User: The target is a cucumber peeling cupredoxin-like protein from fabids.

Target sequence: MALKMYRTLFVVAAISSVMVSVSASTTHVVGDQQGWILPDNPNFYADWAKNKTFAVGDKLAFHYKAGSNNVVEVSKEDYEGCTVRNLLNTYYKGETVLTLDREGDYYYFCEVGKHCEAGQKLHVTVCKGHGH

Starting minibinder sequence: NNEELEEELRELIEELQEYAARRGFDPDFPTDFIHLFTREDLEELIEVIREILENPADPEEFRENLELVQIILRRMAERRLRRARRRRRQ

Everything said here about structures and binding is computed, with none of it measured.

What does Glu64Leu + Glu67Met do to the binder?

Reply: This candidate ranks far worse, so the starting sequence remains the working design. On the binder's third helix, Glu64 hydrogen-bonds to target His115 and Glu67 to the backbone of target Gly113, and both rest against target Val112. With leucine and methionine, the complex cannot be placed reliably. Neither can make those hydrogen bonds, a plausible cause, though their separate effects are unknown.

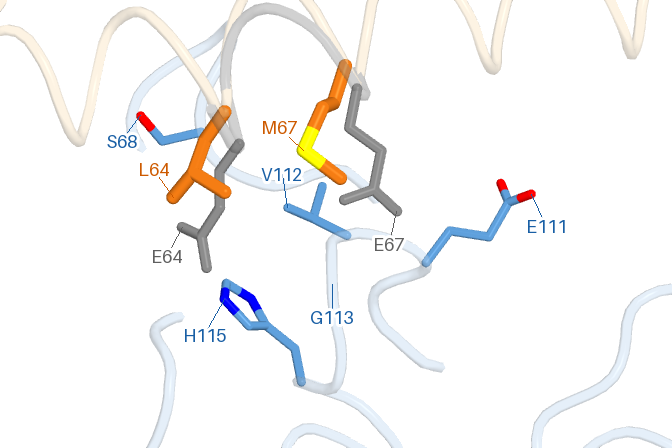
Glu64Leu + Glu67Met near target Val112, Gly113 and His115, with old side chains in gray, new ones in orange and target residues in blue. In every panel, a dashed line is a polar contact in that particular model; the text goes by what most predictions agree on, which may be fewer bonds.

User: What about Glu47His, on the second helix?

Reply: Predicted affinity is higher, and His47 enters the working design. The glutamate has no lasting contact with the target, whereas histidine lies against target Lys93 and hydrogen-bonds to its backbone. That new attachment probably outweighs the loss of a contact between binder Leu68 and target Asn69.

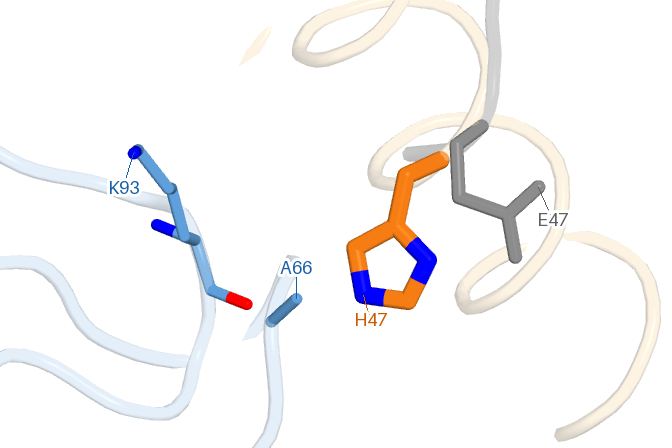
Glu47His with target Ala66 and Lys93.

User: How does Ile71Arg fare?

Reply: It ranks about the same and is not carried forward. Ile71, on the third helix, leans on target Glu111. Arginine keeps that contact and adds a salt bridge, perhaps paying as much to shed water and fix its flexible side chain as it gains.

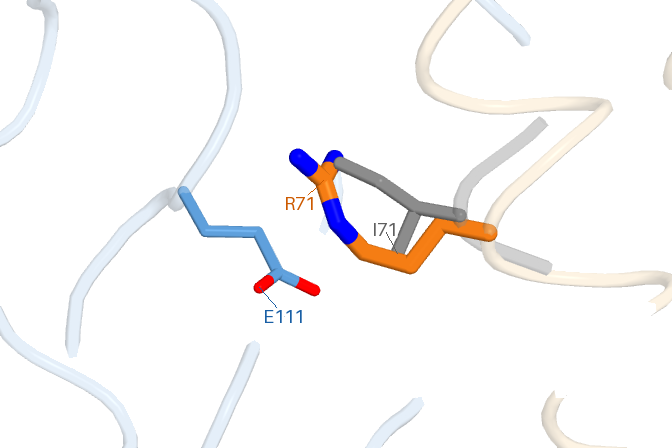
Ile71Arg beside target Glu111.

User: And Leu68Gln + Ile71Arg?

Reply: That gives a poorer predicted binder, and the working design stands. Leu68, on the third helix, nestles against target Gly67, Asn70 and Val112. Glutamine trades this packing for hydrogen bonds to Asn70 and the backbone of target Asn69. Arg71 touches target Glu111 without a salt bridge, and binder Asn65 loses its bond to the Gly67 backbone. Since Ile71Arg alone is neutral, the likely fault is replacing a nonpolar contact with a polar one at 68.

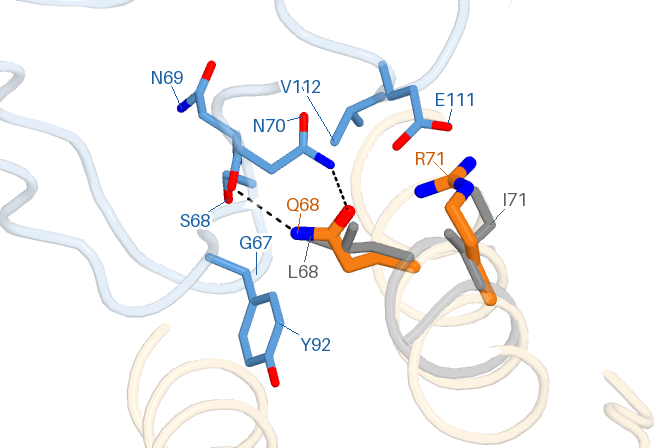
Leu68Gln + Ile71Arg among target Gly67, Asn69, Asn70, Glu111 and Val112.

User: What happens with His47Lys + Arg75Lys?

Reply: Predicted affinity is much lower, so both are dropped. Lys47 keeps the hydrogen bond to the backbone of target Lys93 but loses histidine's packing there, and puts like charges close together. On the third helix, Lys75 retains arginine's contact with target Leu87 and salt bridge to target Glu111, and also reaches target Thr90. These modest changes do not fully explain so large a fall, and either substitution could be responsible.

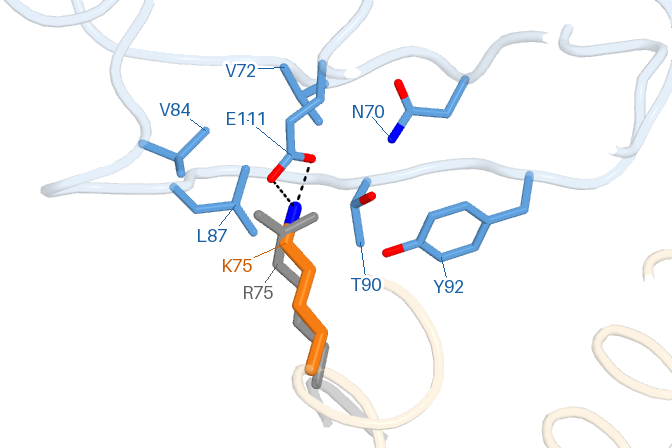
Arg75Lys with target Leu87, Thr90 and Glu111.

User: How does Ile71Arg + Met76Phe compare?

Reply: The pair is predicted to be helpful, and both join the working design. Arg71 again adds a salt bridge to target Glu111, while Phe76, on the third helix, takes over methionine's contact with target Tyr92. Elsewhere, binder Val48 now touches Tyr92, binder Glu44 hydrogen-bonds to its backbone, and binder Glu61 settles against target Ser68. Ile71Arg alone makes no difference, which points to the phenylalanine, possibly a better partner for tyrosine's ring, or to the combination.

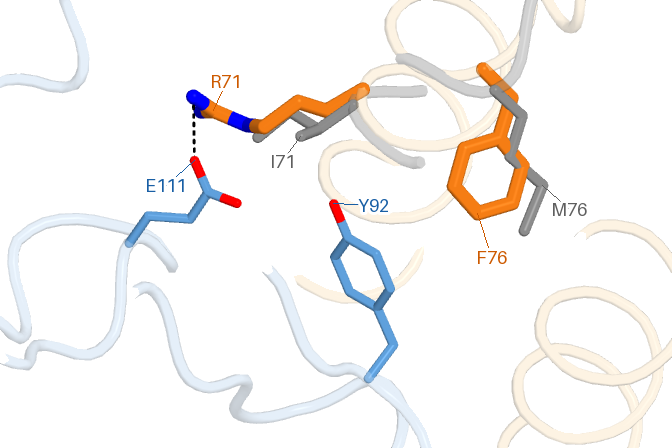
Ile71Arg + Met76Phe with target Tyr92 and Glu111.

User: What is the prediction for Asn55Phe + Glu64Tyr?

Reply: The candidate ranks far worse and is discarded. Asn55, in a binder loop, touches target Lys65, while Glu64 lies against target Val112 and Gly113 and hydrogen-bonds to target His115. With both aromatic rings present, no dependable binding arrangement emerges. Crowding or the loss of the His115 bond could explain it, but the two positions cannot be separated here.

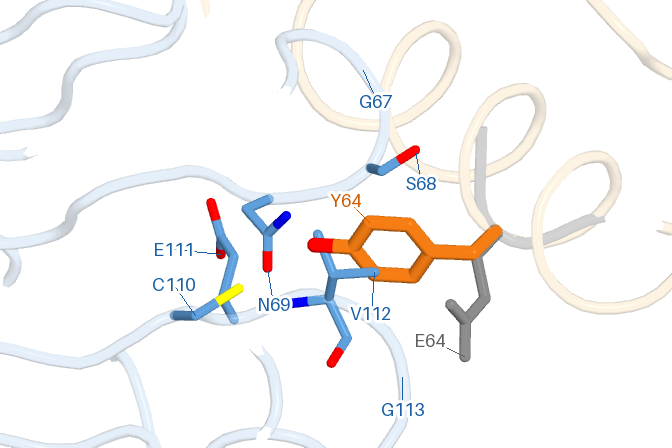
Glu64Tyr overlaid on the working design's pose, near target Glu111, Val112 and Gly113.

User: And Val48Phe + Glu61Trp?

Reply: This is a much poorer predicted binder, leaving the working design unchanged. Val48, on the second helix, touches target Tyr92. Glu61, on the third, forms a salt bridge with target Lys65 and both touches and hydrogen-bonds to target Ser68. The candidate's position on the target is uncertain, so its contacts cannot be read. Tryptophan cannot form that salt bridge, and phenylalanine may overfill valine's space; either could matter.

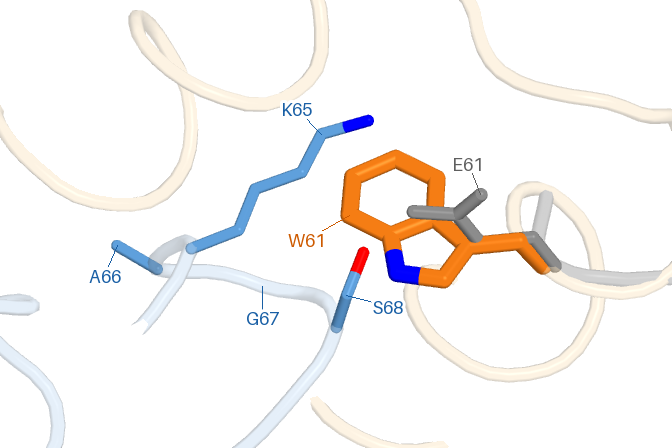
Glu61Trp overlaid on the working design's pose, with target Lys65, Ala66, Gly67 and Ser68.

User: What does Asn65Gln + Ile72Met do?

Reply: It ranks better and becomes the working design. Both positions are on the third helix. Asn65 hydrogen-bonds to target Ser68 and the backbone of target Gly67; the longer glutamine keeps the Ser68 bond and rests against Gly67 instead. Met72 touches target Tyr92 as isoleucine does, while binder Glu44 loses its contacts with that tyrosine. The longer, more flexible side chains may fit more comfortably, but the contacts show no obvious reason for the gain, and neither can be credited alone.

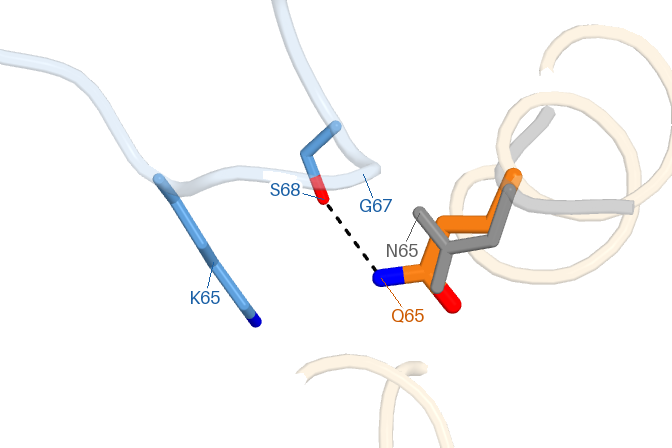
Asn65Gln with target Lys65, Gly67 and Ser68.

User: How about Glu44Trp + Arg79Gln?

Reply: Predicted affinity is lower, so neither is kept. Glu44, on the second helix, touches target Lys93, whereas tryptophan spreads over target Thr90, Tyr91, Tyr92 and Lys93. Meanwhile binder Val48 loses its contact with Tyr92. Arg79, on the third helix, only grazes Thr90, and glutamine makes no consistent contact. The large ring may disturb the fit around Tyr92 despite its broader reach, though it is not tested alone.

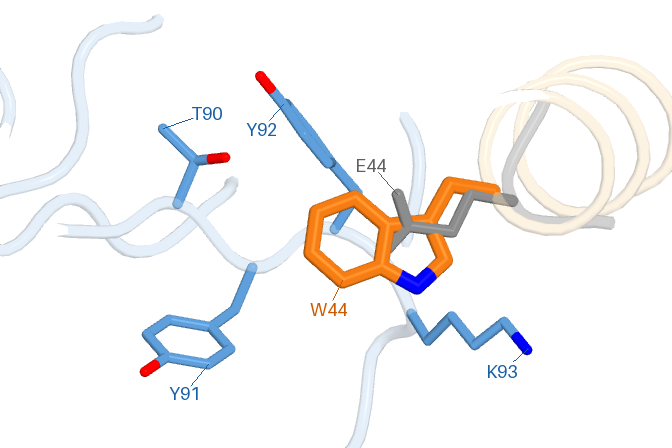
Glu44Trp with target Thr90, Tyr91, Tyr92 and Lys93.

User: What about Arg71Lys?

Reply: The substitution is predicted to be harmless, but without a gain the working design keeps arginine. Lysine reproduces both the packing and the salt bridge with target Glu111, suggesting that either long, positive side chain serves.

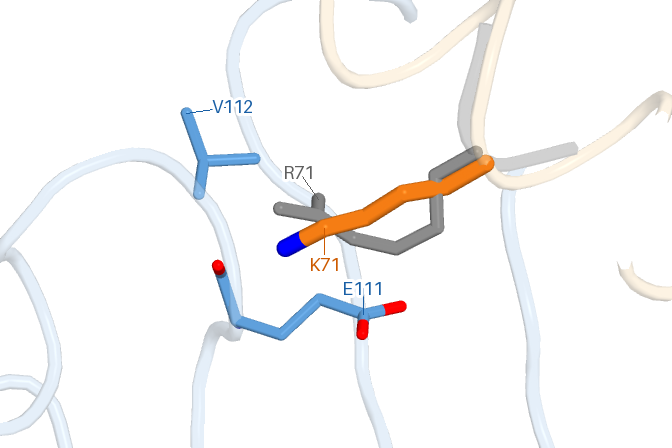
Arg71Lys near target Glu111 and Val112.

User: And Arg79Glu?

Reply: Predicted affinity is essentially unchanged, and Arg79 stays. Arginine merely brushes target Thr90, and glutamate has no regular partner on the target. Tolerating a charge reversal suggests that this position contributes little, which also makes Trp44 the likelier cause of the setback with Glu44Trp + Arg79Gln.

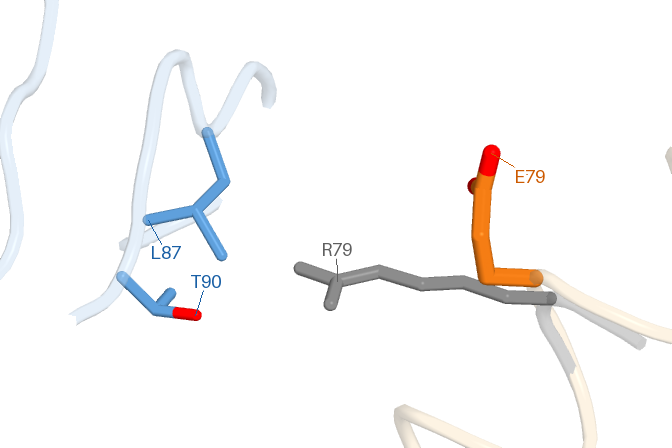
Arg79Glu near target Leu87 and Thr90.

User: How does Leu68Trp do?

Reply: It ranks far worse, so leucine is retained. In the working design, Leu68 sits against target Gly67, Tyr92 and Val112. Tryptophan keeps these contacts and extends to target Asn70 and Glu111, but its neighbors shift. Binder Glu64 comes off Val112, binder Arg71 loses its packing on Glu111 while gaining a hydrogen bond to that residue's backbone, and binder Glu44 touches Tyr92. The ring appears too large for the space, so touching more of the target does not mean fitting it better.

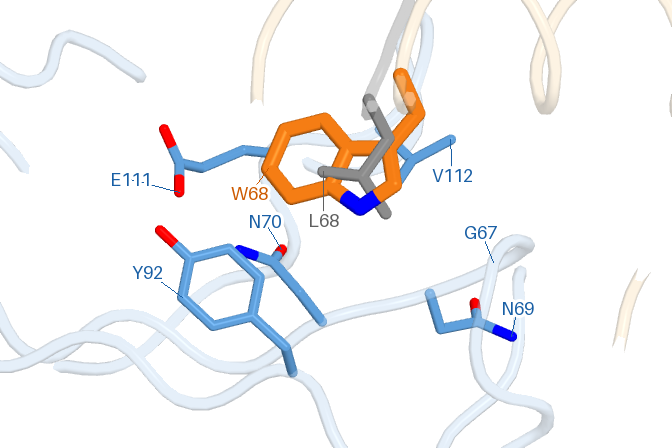
Leu68Trp among target Gly67, Asn70, Tyr92, Glu111 and Val112.

User: What comes of Gln65His + Leu68Lys?

Reply: The pair is predicted to be very harmful and is left out. Gln65 rests on target Gly67 and hydrogen-bonds to target Ser68, next to where Leu68 meets target Gly67, Tyr92 and Val112. After the substitutions, the prediction finds no convincing placement. A charge in leucine's sheltered spot is probably costly, although the stiffer histidine may contribute too.

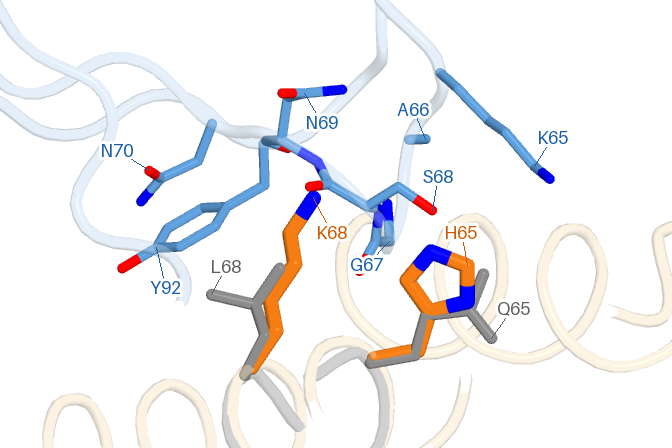
Gln65His + Leu68Lys overlaid on the working design's pose, near target Gly67, Ser68, Asn70 and Tyr92.

User: And Leu68Glu + Arg75Ala?

Reply: Predicted affinity is far lower, and the working design stays as it is. This candidate also lacks a trustworthy bound structure. Glutamate puts a negative charge where Leu68 packs, not far from target Glu111. Alanine cannot replace Arg75, which lies on target Leu87 and Thr90, hydrogen-bonds to target Tyr92 and forms a salt bridge with Glu111. Both changes look damaging, but their shares are unknown.

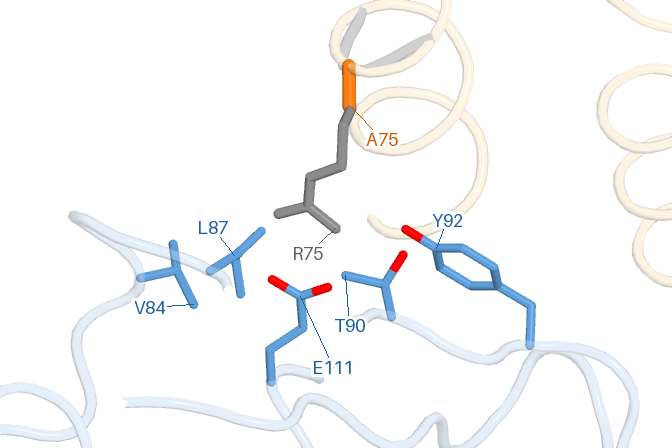
Arg75Ala overlaid on the working design's pose, with target Leu87, Thr90, Tyr92 and Glu111.

User: What does Arg71Tyr do?

Reply: It makes a poorer predicted binder, so Arg71 remains. Tyrosine still touches target Glu111 but gives up the salt bridge, and binder Leu68 picks up a contact with target Asn70. Lost charge may not be the whole explanation, since uncharged isoleucine matches arginine in an earlier design. The rigid ring may also fit less well.

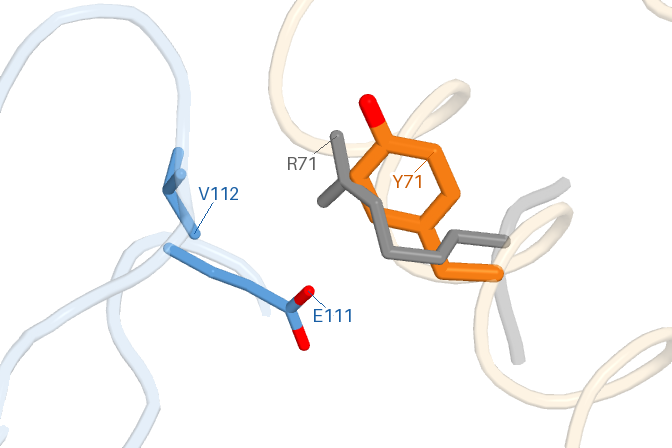
Arg71Tyr near target Glu111 and Val112.

User: How does Glu64Ile fare?

Reply: It ranks worse and is not adopted. Isoleucine keeps glutamate's contact with target Val112 but loses both the contact with target Gly113 and the hydrogen bond to target His115. This suggests that the site needs glutamate's reach and polar tip, which fits the poor predictions for the pairs containing Leu64 or Tyr64.

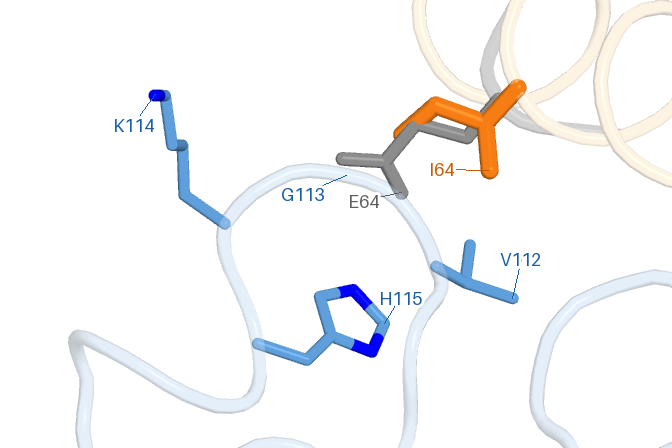
Glu64Ile with target Val112, Gly113 and His115.

User: Which design comes out best overall?

Reply: The best is the working design carrying Glu47His + Asn65Gln + Ile71Arg + Ile72Met + Met76Phe. It ranks far better than the start, and its interface is predicted with confidence.

Final sequence: NNEELEEELRELIEELQEYAARRGFDPDFPTDFIHLFTREDLEELIHVIREILENPADPEEFREQLELVQRMLRRFAERRLRRARRRRRQ

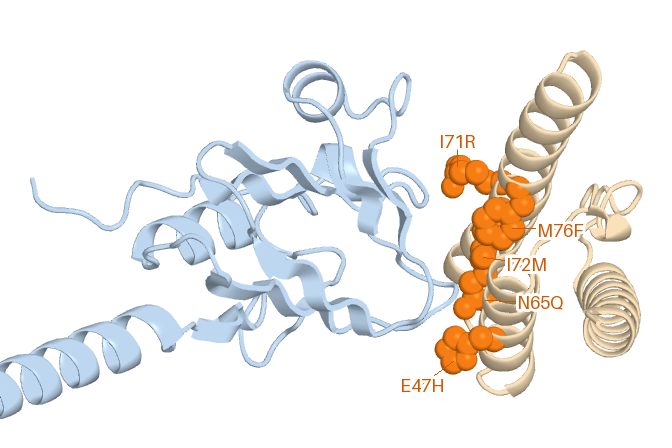
The whole final complex, with the target in pale blue, the binder in pale orange and side chains that differ from the start as orange spheres.

User: What does this target want from a binder?

Reply: The predictions favor a closely fitted third helix, supported by the second. At its center is a medium-sized nonpolar side chain, Leu68, against target Gly67, Tyr92 and Val112. Binder Val48, Met72 and Phe76 add nonpolar packing on Tyr92, although the last two enter only as parts of pairs.

Around this core, the predictions favor specific polar partners: binder Glu64 for target His115, Glu61 for target Lys65 and Ser68, Gln65 for target Ser68, and His47 for target Lys93. Binder Arg75 and either arginine or lysine at 71 pair with target Glu111. Support for Glu64 and His47 comes from single substitutions, while that for Glu61, Gln65 and Arg75 rests on pairs. Binder position 79 seems to matter little.

The predictions argue against tryptophan at binder position 68, isoleucine at 64 and tyrosine at 71. Less directly, they disfavor polar or charged residues at 68 and large rings at 44, 48, 55, 61 or 64. Extra contacts are not enough when they come at the expense of the fit around them.